User: The target is a blue (type 1) copper domain-containing protein from Halobacteria.

Target sequence: MDRRTVLRLSGVALAGGLAGCGGSESGDTPTATAQGNLVEMTDELVFEPAEITVSVGDTVTWENTGSVPHSVTAYEEKIPDGATYFASGGFDSESAARDAYPNEGSIGGGETYEHTFETAGEFQYFCIPHESQMKGTVVVE

Starting antibody Fv, numbered sequentially along each chain: VH: EVQLVESGGGLVQPGGSLRLSCAASGFTLSDYFIHWVRQSPGKGLEWVARINVRDGKTRYADSVKGRFTISADTSKNTAYLQMNSLRAEDTAIYYCSRQDPSVGDGLDYWGQGTLVTVSS VL: DIQMTQSPILLSASVGDRVTITCRASQDIGNTLAWYQQRTNGSPRLLIYSASKLASGVPSRFSGSRSGTDFTLTISSLQPEDIADYYCQQNNDGQITFGAGTKVEIK

Backbone model:
């Protein structure tokens, strides 16, 4: 069942499914749903949460919940060796991402960026226009 | 043409109050951060306060916290600095300036400044 | 608090000289550094933002660079109109810190 009425964020399509929660759920549902791996980018110029822990193969979604544009840009020397570089706008290096901003890589209000983490380790990243105070970490286990 | 014009400076006694205005033209105030920066002989440039005009959130330098209030009235495209409990060390030229938060950390336009003199 | 240590305080040079002014941040701020020019009786004017990007209308003889927490403003060939005070600036969670300034004069 596909709800085309935009959900902002609602994959809530199934909220109801909890009717059996009374005690019959097996309980080991992974918390790696899109809602469980969400990082907000705010007008206070922060990633919230600043650190998120996910499993190998999980996708993290960054959502701009304010109106000030942001970026998600990995520190190239602060991700695990051999890991895929990531930056909003789809760049292969930190220098390319920095050079292109703000013409490319900007995440406007209400927009999202996603990245799937296939390598375990710590991934440090930042927002280009707000780097002095807007940094985050994804810990992939 | 982007312009910022400060007004409201003047001579005031210690403990007194003044309100500065920063009239903006050529851009919509609510899309930007507005800053007050002051300059006195011997201190150079000193940041005073910032407002995110869209959401009203503010930040202050420790030296003015609790005494100064930055605000904005988007219907007049004008920002303000209410200065209370003024001290001699607040004597300075006060500039308002603009930051485009989508671009980065620079203050890209500045007014001409207004002089505040706090004389005992 | 992030402190910006700017040097030199006074720089005397001849027209045509290459001059450099430095700022050191007390901690890593990435590229979030700006440079300003202020002529006598004038307001500050943005020259460089994001460490190395030239602001609109600024002559190309101005450039900025970063090495770690050390930032440099360079004027490749000093002109008489470049006599001014120069300031670096960082922005930390809405709290801005300026360097103490460098006065540039022609000798």
């Amino acid at each position: 069942m596909d709800r085309r009425t935009v959900l902002r964020l609602s994959g809530v399509a199934l909220a109801g499914g909890l009717a059996g929660c009374g005690g019959s759920e097996s309980g080991d549902t992974p918390t790696a749903t899109a809602q469980g791996n969400l990082v907000e980018m705010t007008d206070e110029l922060v990633f919230e949460p600043a650190e998120i822990t996910v499993s190998v193969g999980d996708t993290v979604t960054w959502e701009n919940t304010g109106s000030v544009p942001h970026s998600v840009t990995a520190y190239e020397e602060k991700i695990p060796d051999g890991a895929t570089y990531f930056a909003s706008g789809g760049f292969d290096s930190e220098s390319a991402a920095r050079d292109a901003y703000p013409n490319e890589g900007s995440i406007g209000g209400g927009e999202t960026y996603e990245h799937t983490f296939e390598t375990a380790g710590e991934f440090q990243y930042f927002c280009i226009p707000h780097e002095s105070q807007m940094k985050g970490t994804v810990v992939v286990e | 043409e982007v312009q910022l014009v400060e007004s409201g400076g003047g001579l005031v006694q210690p403990g007194g109050s003044l309100r500065l205005s920063c009239a903006a033209s050529g851009f919509t105030l609510s899309d930007y951060f507005i800053h007050w920066v002051r300059q006195s002989p011997g201190k150079g440039l000193e940041w005073v306060a910032r407002i995110n005009v869209r959401d009203g959130k503010t930040r202050y330098a420790d030296s003015v916290k609790g005494r100064f209030t930055i605000s904005a009235d988007t219907s007049k495209n004008t920002a303000y600095l209410q200065m209370n409990s003024l001290r001699a060390e607040d004597t300075a030229i006060y500039y308002c300036s603009r930051q485009d938060p989508s671009v980065g950390d620079g203050l890209d336009y500045w007014g001409q400044g207004t002089l505040v003199t706090v004389s005992s | 608090d992030i402190q910006m240590t700017q040097s030199p305080i006074l720089l005397s040079a001849s027209v045509g000289d290459r001059v450099t002014i430095t700022c050191r941040a007390s901690q890593d701020i990435g590229n979030t550094l700006a440079w300003y020019q202020q002529r006598t009786n004038g307001s500050p004017r943005l020259l460089i933002y994001s460490a190395s990007k030239l602001a609109s209308g600024v002559p190309s003889r101005f450039s900025g660079s970063r090495s770690g927490t050390d930032f440099t403003l360079t004027i490749s060939s000093l002109q008489p109109e470049d006599i001014a005070d120069y300031y670096c600036q960082q922005n930390n969670d809405g709290q801005i810190t300026f360097g103490a300034g460098t006065k540039v004069e022609i000798k």

Model: All structures and outcomes here are computed rather than measured, so real binding may differ.

User: With H: and L: marking the antibody's heavy and light chains, and target residues unprefixed, would you keep or drop L:I29F?

Model: Either way; predicted binding barely shifts. In CDR-L1, isoleucine grazes E131 and S132, while phenylalanine only brushes K135. CDR-L3 gains contacts with S132, to no evident benefit. The starting design remains the reference.

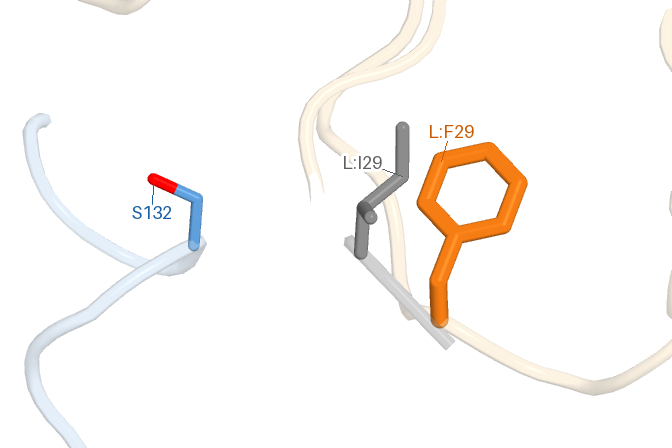
L:I29F near S132, with the old side chain gray, the new one orange and target residues blue. Here and below, any dashes link polar atoms that lie close in one sampled model; the text goes by what most predictions agree on, which may be fewer bonds.

User: How does H:S102A stack up against the reference?

Model: Far ahead in predicted binding, so it becomes the reference. Like serine, this CDR-H3 alanine rests against P69 and hydrogen-bonds to Y101 through its backbone. Elsewhere, L:D28 gains a salt bridge with K135. The local contacts don't explain the gain, though a methyl group may suit the nonpolar proline ring better than a hydroxyl does.

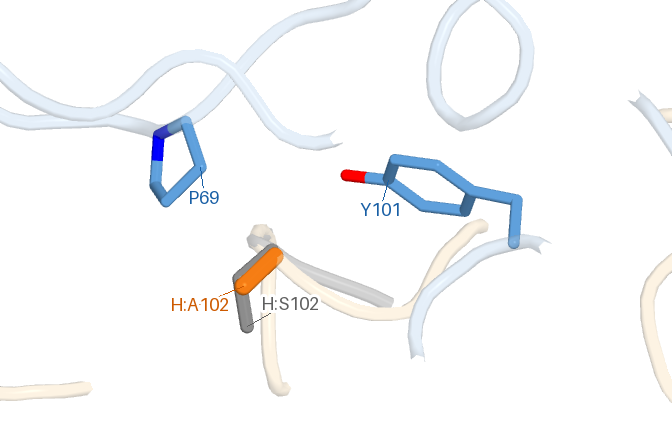
H:S102A with P69 and Y101.

User: Suppose H:G104V and L:N31Y go in together. Is binding predicted to drop?

Model: Yes, sharply, so neither is carried forward. In CDR-H3, valine skims P129 just as glycine does. In CDR-L1, tyrosine leans on R98, but the backbone hydrogen bond to E131 disappears. A like-charge pairing of L:R66 with R98 also goes, which ought to help. This mutant alone can't show which substitution does the harm.

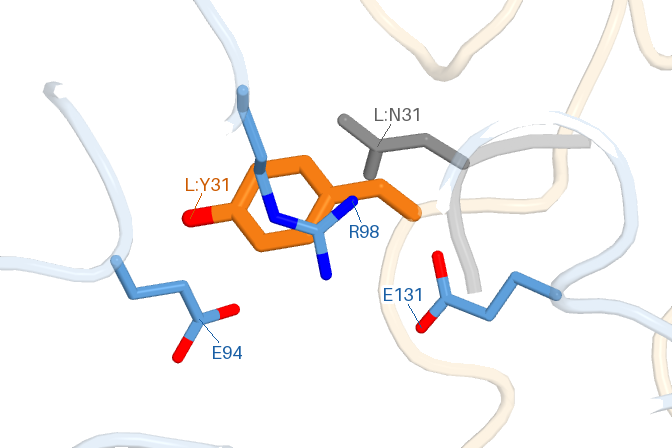
L:N31Y with E94, R98 and E131.

User: Is H:G104E worth pursuing?

Model: No, it is predicted to bind much worse. Glycine hardly reaches P129, whereas glutamate lies against P129 and H130 and hydrogen-bonds to S132, so the new contacts don't account for the loss. CDR-H3 may need glycine's backbone freedom here, which would also fit the valine result.

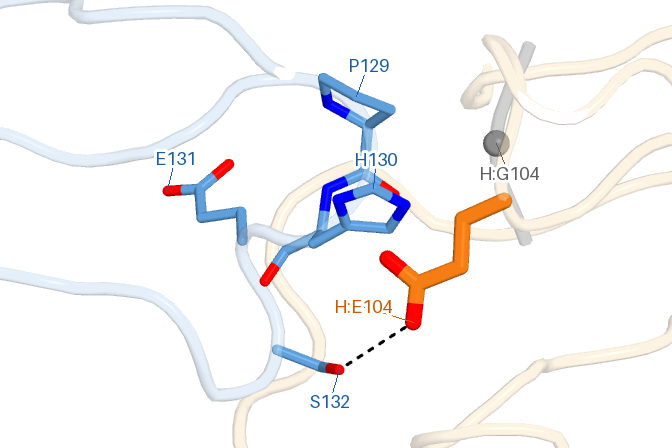
H:G104E with P129, H130, E131 and S132.

User: Which word fits L:G30L, stronger or weaker?

Model: Weaker, by a wide predicted margin. This CDR-L1 glycine makes only glancing contact with E131. With leucine, the binder has no reliable modelled placement, so its contacts can't be read. Perhaps the loop has no room for a bulky side chain.

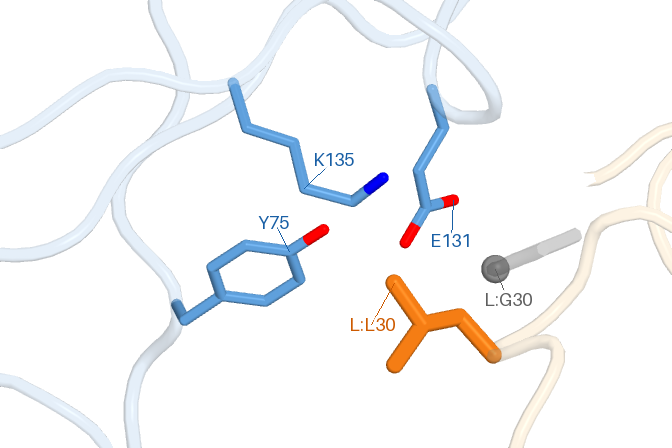
L:G30L with Y75, E131 and K135.

User: Which way, if any, would L:G30K move binding?

Model: Steeply downward, in the prediction. Lysine could in principle pair with E131, but the binding geometry is again uncertain. Since nonpolar and charged replacements both fare badly, glycine's small size or flexibility probably matters. The reference keeps it.

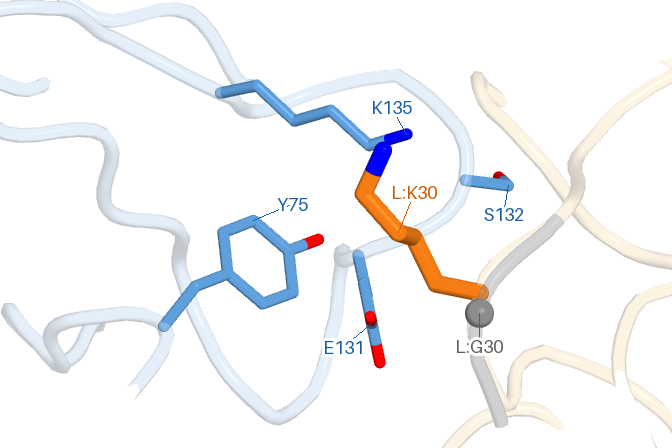
L:G30K laid onto the earlier design's pose, with Y75, E131, S132 and K135.

User: Would you keep or drop H:P101K combined with H:G104L?

Model: Drop it; predicted binding suffers badly. In the reference, the CDR-H3 proline sits against V68 and its backbone hydrogen-bonds to H130. The mutant yields no trustworthy pose. Losing the rigid ring may hurt, but replacing H:G104 is already costly by itself, so the blame can't be divided.

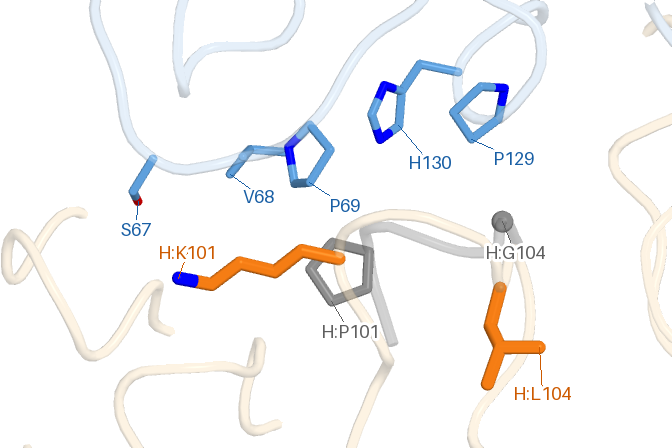
H:P101K and H:G104L with S67, V68, P69, P129 and H130.

User: How does H:K57Y compare with the reference?

Model: It comes out ahead in predicted binding and becomes the new reference. The CDR-H2 lysine lies along E44 and forms a salt bridge with it; tyrosine keeps only the packing. A broad ring may cover this spot better than a flexible charged chain.

Other contacts shift too. H:F33 gains packing against L45, as does L:N31 against R98, and L:N91 trades its backbone hydrogen bond to S132 for a side-chain one. The L:D28 salt bridge and the backbone bond from L:D93 to Q133 are lost.

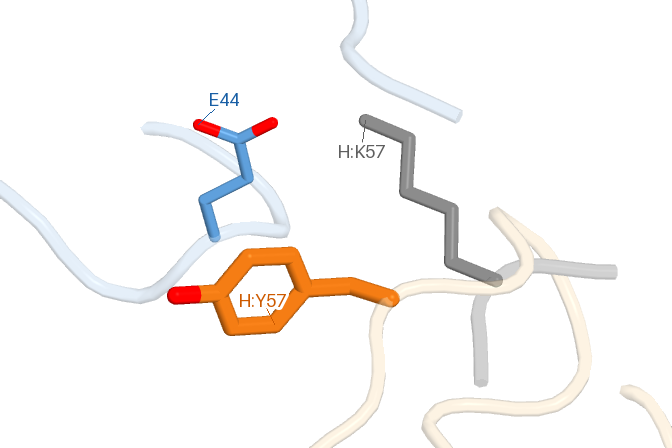
H:K57Y with E44.

User: If L:K53Q is introduced, is binding expected to drop?

Model: Yes, a large drop is predicted. This CDR-L2 lysine hydrogen-bonds to the backbone of R98 and Y101, while glutamine holds no lasting contact with the target. Lysine's reach and positive charge probably suit the backbone carbonyls near the end of the R98 helix, so it stays.

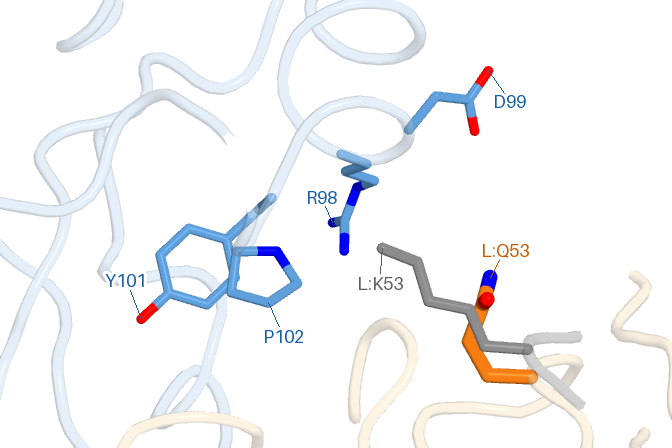
L:K53Q with R98, D99, Y101 and P102.

User: Is H:D55N worth following up?

Model: Not for binding, which is predicted to be about the same. The CDR-H2 aspartate presses against D43, a like charge. Asparagine removes that repulsion but only grazes D43 and E44, while H:R54 gains packing against S67. Neutralizing the charge apparently isn't enough, and the reference stands.

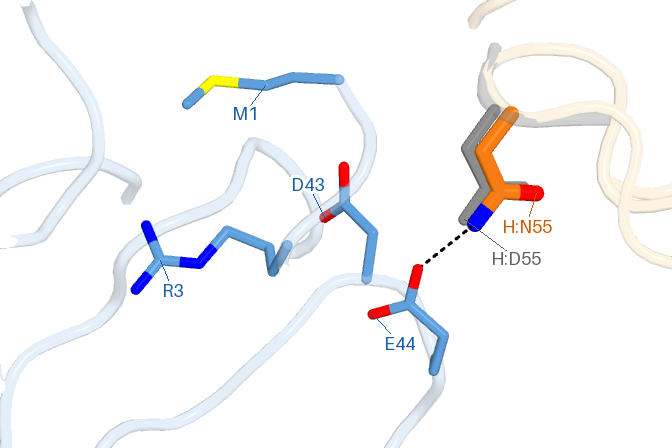
H:D55N with M1, R3, D43 and E44.

User: Is the mutant with L:N31Y and L:N92D stronger or weaker?

Model: Stronger, as modelled, and both substitutions enter the reference. Tyrosine keeps asparagine's packing against R98 and, this time, the backbone hydrogen bond to E131. In CDR-L3, aspartate only brushes S132, as asparagine does. The like-charge pairing of L:R66 with R98 goes away.

An aromatic ring is a plausible partner for arginine, though neither substitution is isolated. The result also points toward H:G104V as the trouble in the earlier pair.

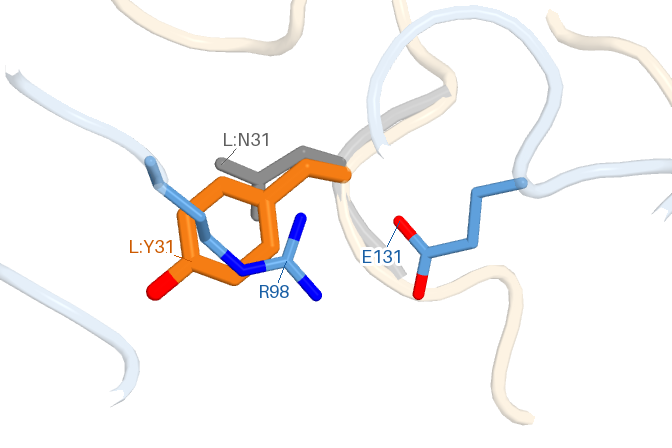
L:N31Y with R98 and E131.

User: In what direction would H:D55K with H:D105E move binding?

Model: Upward, by prediction, making this the reference. Lysine still lies against D43 but turns repulsion into a salt bridge. In CDR-H3, aspartate scarcely reaches P129 and S132, whereas the longer glutamate meets H130 and hydrogen-bonds to both the backbone and side chain of S132. Either substitution, or both, could supply the gain.

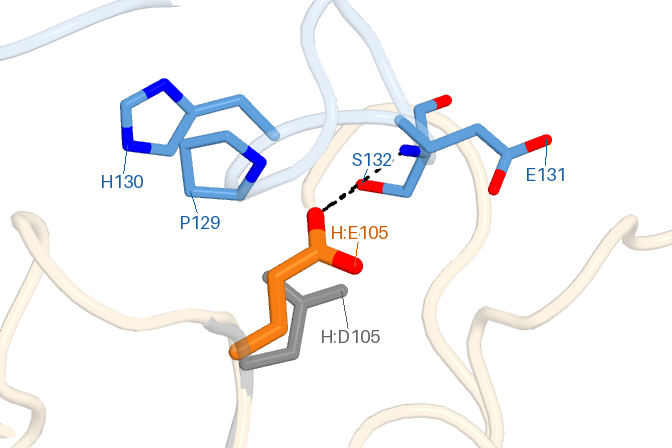
H:D105E with P129, H130, E131 and S132.

User: What about H:K55H with H:E105H, keep or drop?

Model: Drop it; computed binding falls a long way. H:H55 still touches D43, but a hydrogen bond replaces the salt bridge. H:H105 retains contact with H130 and the S132 side chain, while its bond to the target backbone moves from S132 to P129. The hydrogen bonds from H:R50 to Q133 and from the L:Y31 backbone to E131 vanish. Mostly neutral histidine may be a poor stand-in for either charged residue.

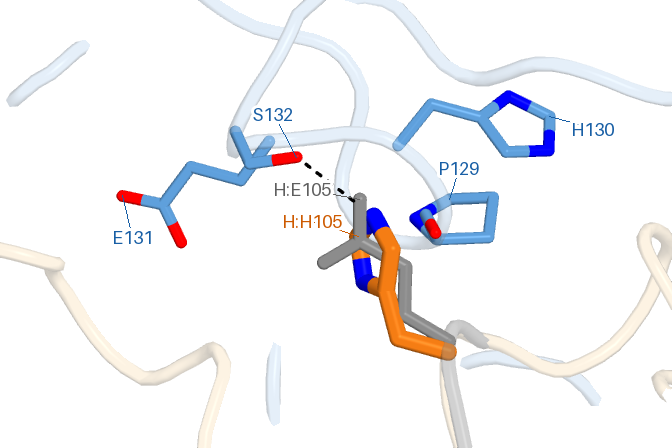
H:E105H with P129, H130, E131 and S132.

User: Where does L:D92Q stand against the reference?

Model: Roughly level in predicted binding, so aspartate stays. Both side chains merely skim S132. H:E105 gains packing against that serine, while L:N91 loses its packing and hydrogen bond there. A negative charge seems unnecessary at this position.

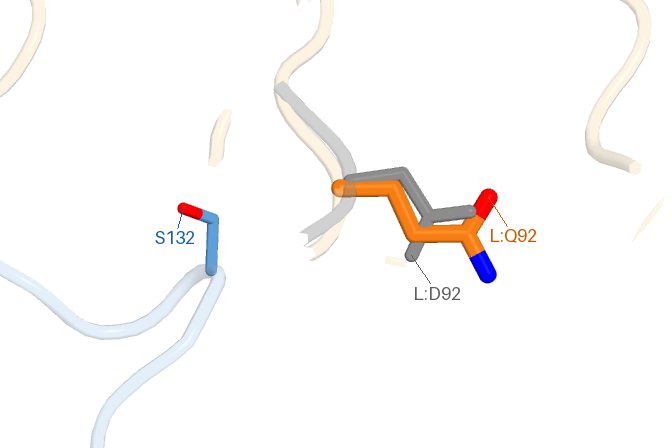
L:D92Q with S132.

User: Assume H:E105N and L:Y31H are introduced together. Is binding predicted to drop?

Model: Yes, heavily, and the reference is unchanged. Histidine preserves tyrosine's contacts with R98 and E131. The shorter asparagine gives up glutamate's hold on H130 and S132 and just grazes P129. H:R50 loses its bond to Q133. At S132, L:N91 gains a backbone bond but loses packing, and L:D93 loses its backbone bond. This suggests that losing glutamate is the main cost, though the substitutions aren't tested apart.

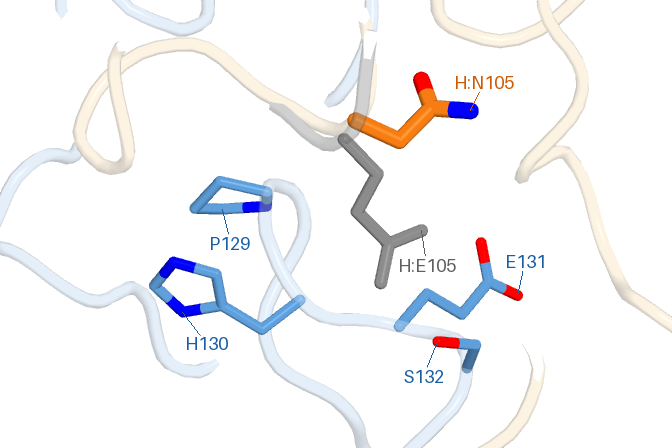
H:E105N with P129, H130, E131 and S132.

User: Which design is best overall?

Model: The one carrying H:D55K, H:K57Y, H:S102A, H:D105E, L:N31Y and L:N92D. It is predicted to bind far better than the start, with a confidently modelled interface.

Its sequence: VH: EVQLVESGGGLVQPGGSLRLSCAASGFTLSDYFIHWVRQSPGKGLEWVARINVRKGYTRYADSVKGRFTISADTSKNTAYLQMNSLRAEDTAIYYCSRQDPAVGEGLDYWGQGTLVTVSS VL: DIQMTQSPILLSASVGDRVTITCRASQDIGYTLAWYQQRTNGSPRLLIYSASKLASGVPSRFSGSRSGTDFTLTISSLQPEDIADYYCQQNDDGQITFGAGTKVEIK

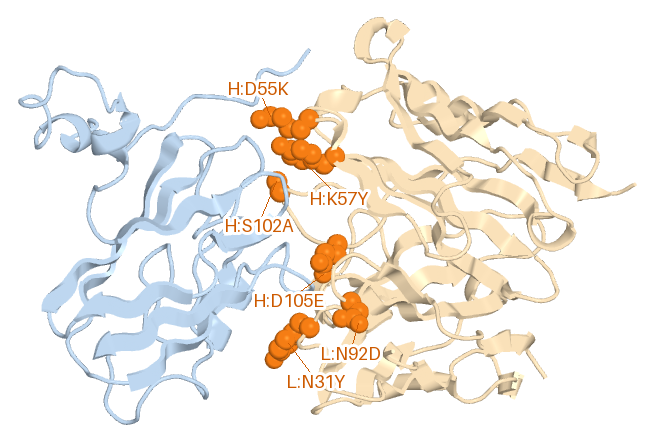
The final complex, with the target pale blue, the binder pale orange and side chains that differ from the start as orange spheres.

User: What does this target want from a binder?

Model: The predictions favor small, nonpolar H:A102 against P69, aromatic H:Y57 over D43 and E44, and long, positive L:K53 at the backbone of R98, D99 and Y101. With evidence only from paired substitutions, they also favor positive H:K55 facing D43, long, acidic H:E105 reaching H130 and S132, and aromatic L:Y31 against R98.

H:F33 and H:P101 supply nonpolar packing around V68, while H:R50, L:T32, L:N91 and L:D93 hold the loop from E131 to Q133. L:I29 and L:D92 tolerate the replacements tried.

The predictions argue against replacing L:G30 or H:G104, although these glycines hardly touch the target. They also disfavor glutamine in place of L:K53 and, less certainly, histidine or asparagine in place of H:E105.